The binder covered a mostly helical surface of a BolA family transcriptional regulator from Gammaproteobacteria, along with an adjoining strand. This patch offered lysines, a histidine and exposed backbone as polar partners, beside leucine and tyrosine side chains suited to hydrophobic packing.

Target sequence: MLDKNIKKILEDNINEAVVEVTGDGSKYTVKIISDVFTGKSKLARHKIIYSYLNKYIQSGEIHALTIISMTKNEISDYS

Starting nanobody (VHH): QVQLVESGGGLVQPGGRLRLSCAASGFTSSINAMQWYRQSPGTERELVAAIFLLDGDIDYGDSVKGRFTISRDNAKTTVYLEMNSLKPEDTATYYCSAMRGLVDYWGRGTQVTVSS

Residues are numbered sequentially along each chain, not by an antibody scheme. All structures and binding outcomes were computed, and none was tested experimentally. Each step modified the parent, meaning the best design up to that point.

## Step 1: Phe52Gly

The Phe52Gly variant was compared with the parent, and its predicted binding was worse. In CDR2, Phe52 had rested against target Lys42, Leu43 and His46. Glycine left no side chain to cover them, which probably explained why the variant could not be placed confidently.

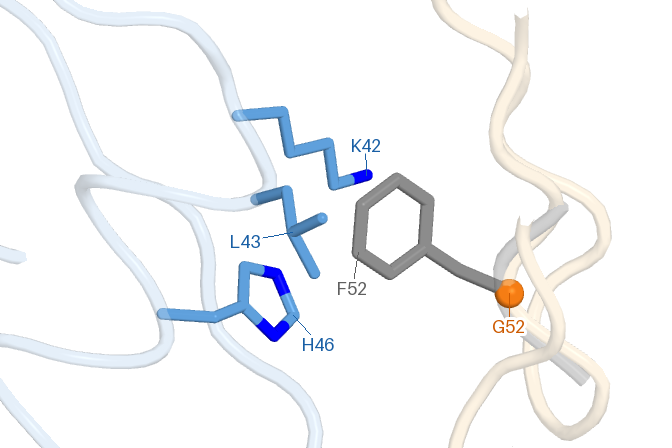
Phe52Gly overlaid on the parent pose near target Lys42, Leu43 and His46, with old side chains gray, new ones orange and target residues blue. Only one of the repeated predictions is pictured each time, with dashes for its possible hydrogen bonds; the description keeps to bonds found in a majority of the models.

## Step 2: Gln35Ile/Phe52Tyr/Asp104Tyr

Introduced into the parent, Gln35Ile/Phe52Tyr/Asp104Tyr produced a predicted loss in binding. Besides the Phe52 packing, binder Gln35 (CDR1) had grazed target Leu43, and Asp104 (CDR3) had grazed target Lys47. No reliable pose emerged, and the loss could not be assigned to one substitution.

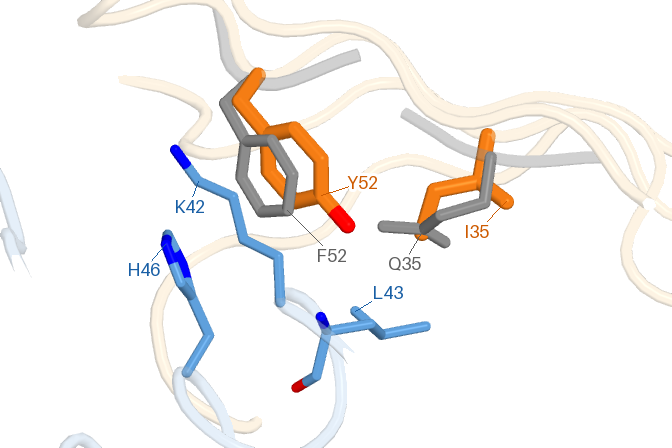
Phe52Tyr and Gln35Ile beside target Lys42, Leu43 and His46.

## Step 3: Asn32Pro/Asp59Ser/Leu102Gly

With Asn32Pro/Asp59Ser/Leu102Gly on the binder, predicted binding went down. Asn32 (CDR1) had contacted target Tyr50, Asp59 (CDR2) had hydrogen-bonded to the target's Lys42 backbone, and Leu102 (CDR3) had covered target Tyr50, Ser51 and Asn54. The variant's placement was uncertain, perhaps through lost packing or altered loop shape.

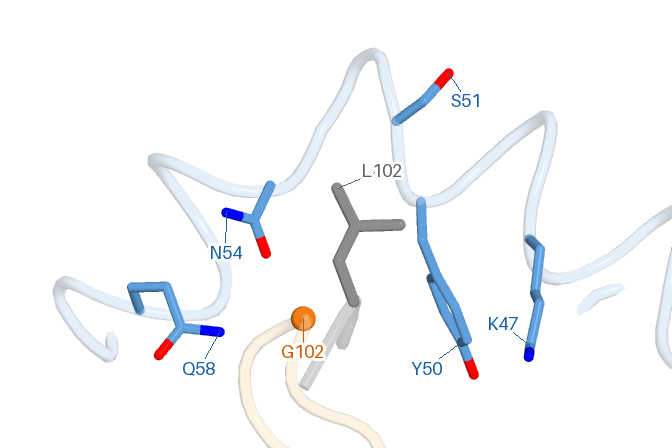
Leu102Gly overlaid on the parent pose near target Tyr50, Ser51 and Asn54.

## Step 4: Phe52Asp

Predicted affinity following Phe52Asp was lower, and no dependable pose was found. Although target Lys42 was nearby, a short carboxylate apparently could not replace the ring's nonpolar contact with that lysine, Leu43 and His46.

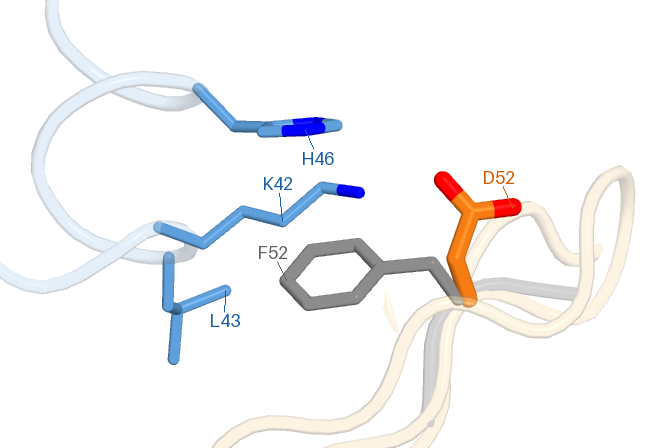
Phe52Asp overlaid on the parent pose near target Lys42, Leu43 and His46.

## Step 5: Asp55Ser/Asp59Pro/Leu102Val

Set against the parent, Asp55Ser/Asp59Pro/Leu102Val was predicted to bind worse. Asp55 (CDR2) had only brushed target Thr66, whereas Asp59 and Leu102 had engaged the target around Lys42 and Tyr50, respectively. Proline may have strained CDR2, or valine fallen short of the helix, but the pose was too uncertain to tell.

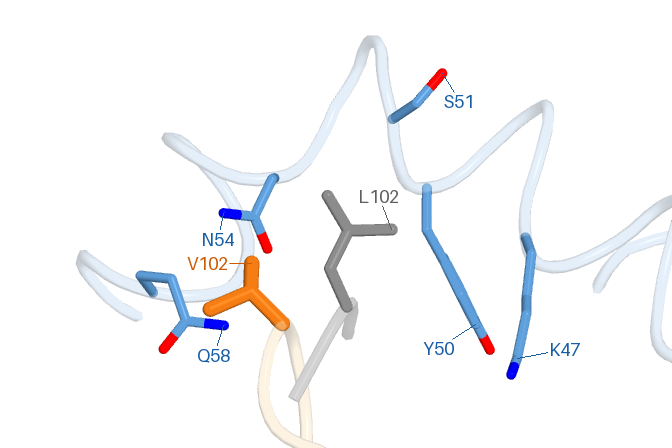
Leu102Val overlaid on the parent pose near target Tyr50, Ser51 and Asn54.

## Step 6: Asp104Ser

Introduced alone, Asp104Ser caused a loss in modelled binding and left the pose unresolved. Asp104 had made only marginal contact with target Lys47, so the result suggested that charge attraction mattered even without close packing.

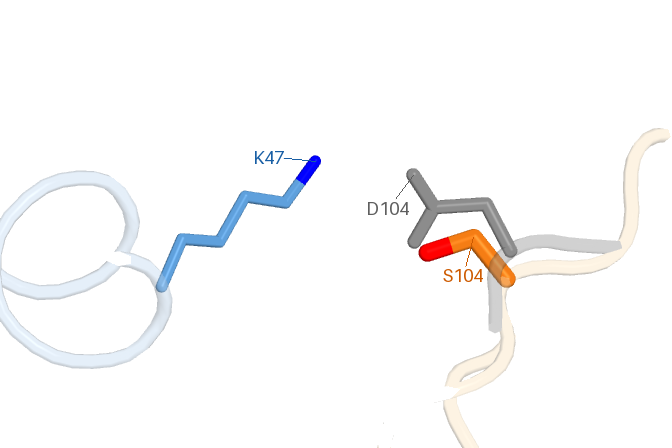
Asp104Ser overlaid on the parent pose near target Lys47.

## Step 7: Asp59Ile

With Asp59Ile on the binder, computed binding fell, and no convincing pose remained. An isoleucine side chain cannot reproduce the aspartate's hydrogen bond to the backbone of target Lys42, a likely reason for the decline.

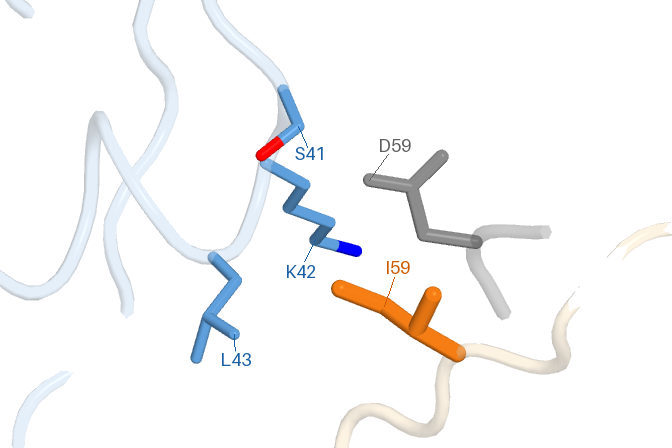
Asp59Ile beside target Ser41, Lys42 and Leu43.

## Step 8: Asn32Leu

Predicted affinity following Asn32Leu was higher. Like asparagine, leucine lay against target Tyr50, but its nonpolar surface presumably suited the ring better. The pose shifted, bringing binder Leu54 (CDR2) onto target Tyr50 and Ile57. This variant became the parent.

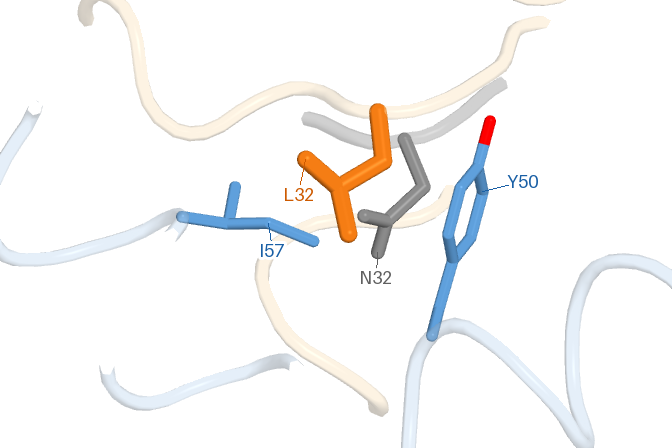
Asn32Leu near target Tyr50 and Ile57, with the previous binder overlaid on the new pose.

## Step 9: Leu54Met/Asp55Trp/Gly101Ser

The Leu54Met/Asp55Trp/Gly101Ser variant was compared with the parent, and its predicted binding was far worse. Leu54 had nestled among target Tyr50, Ile57 and Leu65, sharing a backbone hydrogen bond with the last. Asp55 had lain against target Leu65 and Thr66, while Gly101 (CDR3) skimmed target Asn54 and Gln58. No reliable pose survived, possibly because tryptophan crowded the strand, although its effect was not isolated.

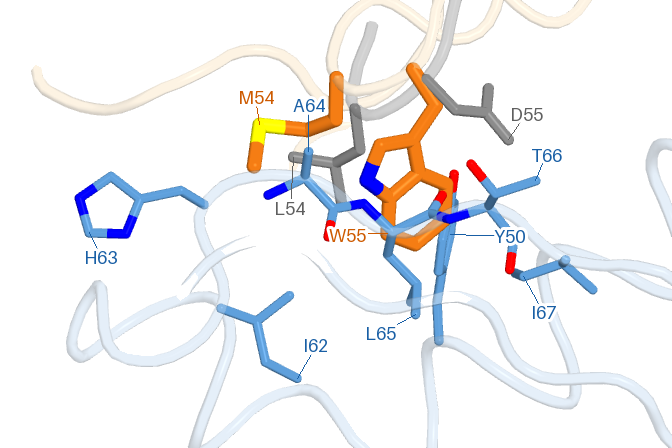
Asp55Trp and Leu54Met overlaid on the parent pose near target Tyr50, Leu65 and Thr66.

## Step 10: Leu54Trp/Asp57Glu/Asp104Leu

Introduced into the parent, Leu54Trp/Asp57Glu/Asp104Leu produced a large predicted loss in binding. Asp57 (CDR2) and Asp104 had formed salt bridges with target Lys42 and Lys47, respectively. The variant lengthened the first acid, removed the second and enlarged the side chain beside target Leu65. Any of these could have accounted for its uncertain placement.

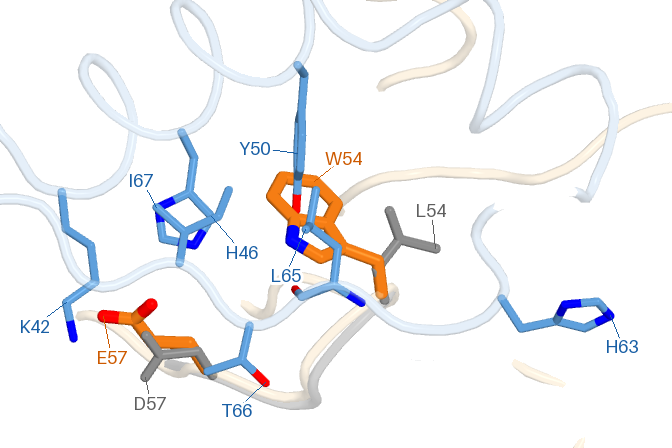
Leu54Trp and Asp57Glu overlaid on the parent pose near target Lys42, His46, Tyr50 and Leu65.

## Step 11: Phe52Met

With Phe52Met on the binder, predicted binding went up. Methionine preserved the packing against target Lys42, Leu43 and His46. Elsewhere, binder Leu32 reached target Ile57, binder Ala50 met target Leu43, and binder Asp55 hydrogen-bonded to target His46. A flexible hydrophobic chain may have let the surfaces settle closer than the ring had allowed. The substitution was retained.

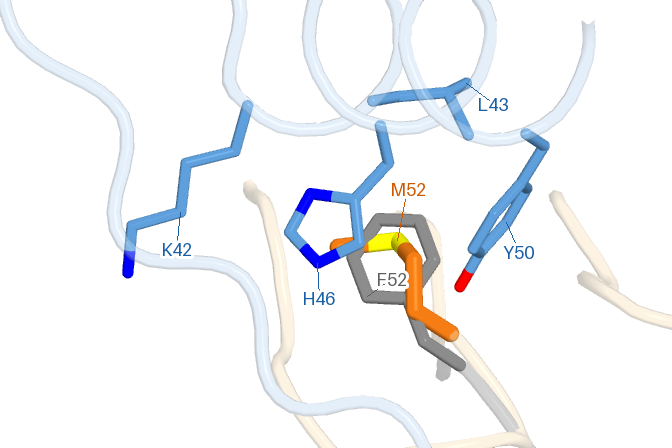
Phe52Met beside target Lys42, Leu43, His46 and Tyr50.

## Step 12: Ile58Leu

Computed affinity following Ile58Leu was higher. Ile58 (CDR2) had scarcely reached target Lys42, whereas Leu58 hydrogen-bonded to it through the binder backbone. Removing the beta branch may have eased that backbone into position. Leu58 was carried forward.

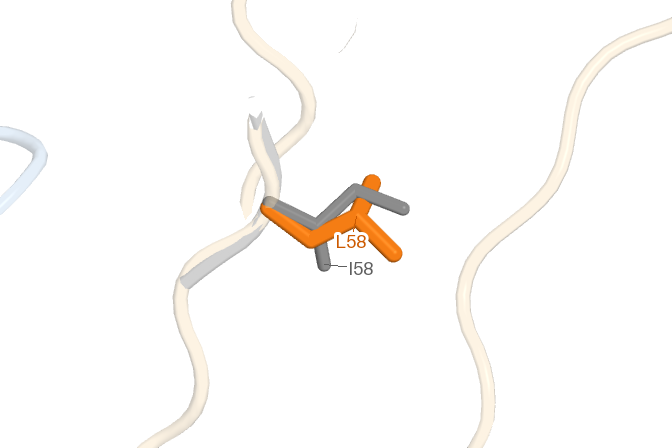
Ile58Leu, with no target residue close enough to be drawn.

## Step 13: Ser30Gly/Ala33Ser/Leu102Asn

Set against the parent, Ser30Gly/Ala33Ser/Leu102Asn was predicted to bind better. In CDR1, position 30 had no stable target contact before or after, and Ser33 added only a glancing approach to target Lys47 alongside Leu43. Asn102 gave up packing against target Ser51 and merely grazed Asn54, while binder Leu54 lost contact with target Tyr50. These contacts did not explain the gain. All three substitutions were kept.

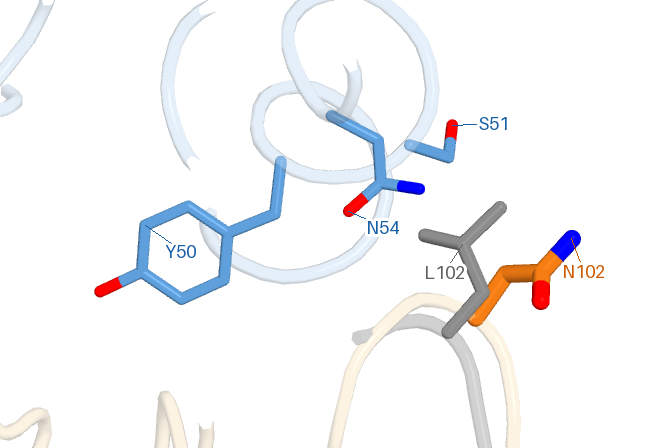
Leu102Asn beside target Tyr50, Ser51 and Asn54.

## Step 14: Asp104His

Introduced into the parent, Asp104His caused a large loss in modelled binding, leaving no trustworthy pose. Histidine could not supply the negative charge for the salt bridge to target Lys47. Together with Asp104Ser, this pointed to a need for an acid here.

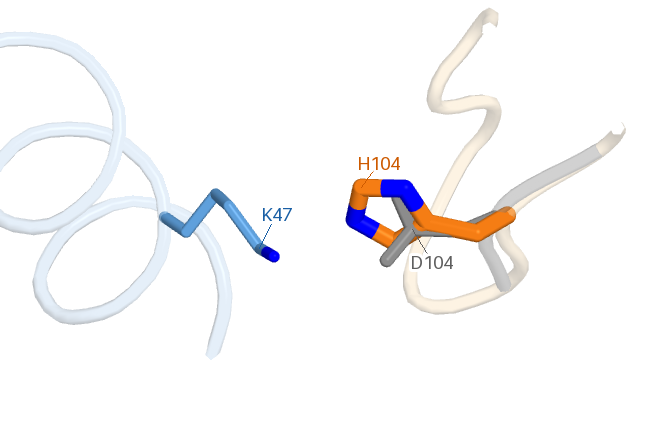
Asp104His beside target Lys47.

## Step 15: Asp55Gly

With Asp55Gly on the binder, predicted binding went down. Asp55 had hydrogen-bonded to target His46 and the Ile67 backbone while resting on Leu65 and Thr66. Glycine made only a backbone hydrogen bond to target Leu65. Binder Asp57 traded its salt bridge with target Lys42 for packing and hydrogen bonding with His46, and binder Met52 reached target Tyr50, but these contacts apparently did not compensate.

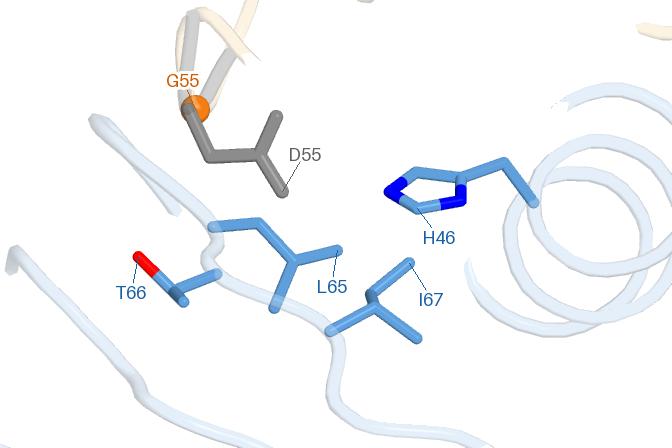
Asp55Gly beside target His46, Leu65, Thr66 and Ile67.

## Step 16: Asp59Glu/Met99Leu/Asn102Thr

Predicted affinity following Asp59Glu/Met99Leu/Asn102Thr was higher. Glu59 kept the hydrogen bonds to the backbone of target Lys42 and Leu43 and added packing against Ser41. Leu99 (CDR3) covered target Lys47 and Tyr50 as methionine had, Thr102 settled onto target Asn54, and binder Leu54 regained target Tyr50. Fuller packing plausibly helped, though no single substitution could be credited. All three were retained.

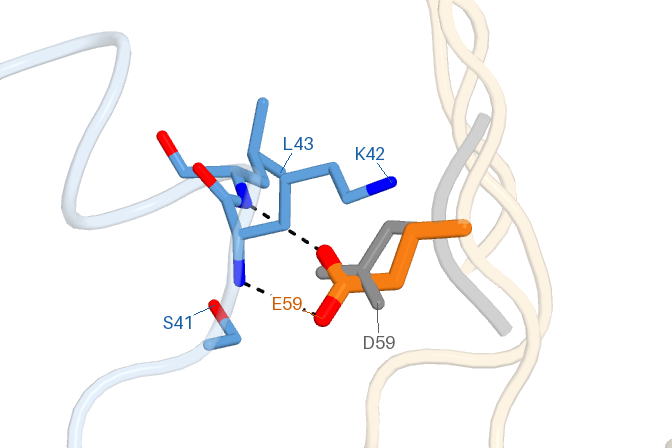
Asp59Glu beside target Ser41, Lys42 and Leu43.

## Final design and target preferences

The best design carried Ser30Gly/Asn32Leu/Ala33Ser/Phe52Met/Ile58Leu/Asp59Glu/Met99Leu/Leu102Thr. Its interface was confidently modelled, and its predicted binding was far better than that of the starting nanobody.

Final sequence: QVQLVESGGGLVQPGGRLRLSCAASGFTSGILSMQWYRQSPGTERELVAAIMLLDGDLEYGDSVKGRFTISRDNAKTTVYLEMNSLKPEDTATYYCSALRGTVDYWGRGTQVTVSS

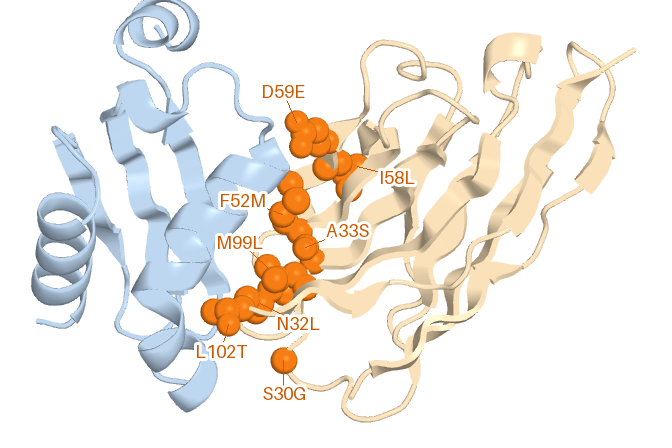
The final complex, with the target pale blue, the binder pale orange and side chains differing from the start as orange spheres.

The predictions favored a nonpolar center on the binder: methionine at 52 against target Lys42 and His46, and leucines at 32, 54 and 99 around target Tyr50. Leucine was also preferred at 58, where the backbone met target Lys42. Around this center they favored binder acids, with Asp57 and Asp104 pairing with target Lys42 and Lys47, Asp55 linking target His46 to the strand, and Glu59 accepting hydrogen bonds from the target backbone. Binder position 102 accommodated small polar residues, at least in combination with other changes.

On the binder, the predictions argued against glycine or aspartate at 52 and against removing the carboxylate at 55, 59 or especially 104. Tryptophan at 54 or 55 also appeared unfavorable, although it was tried only alongside other substitutions.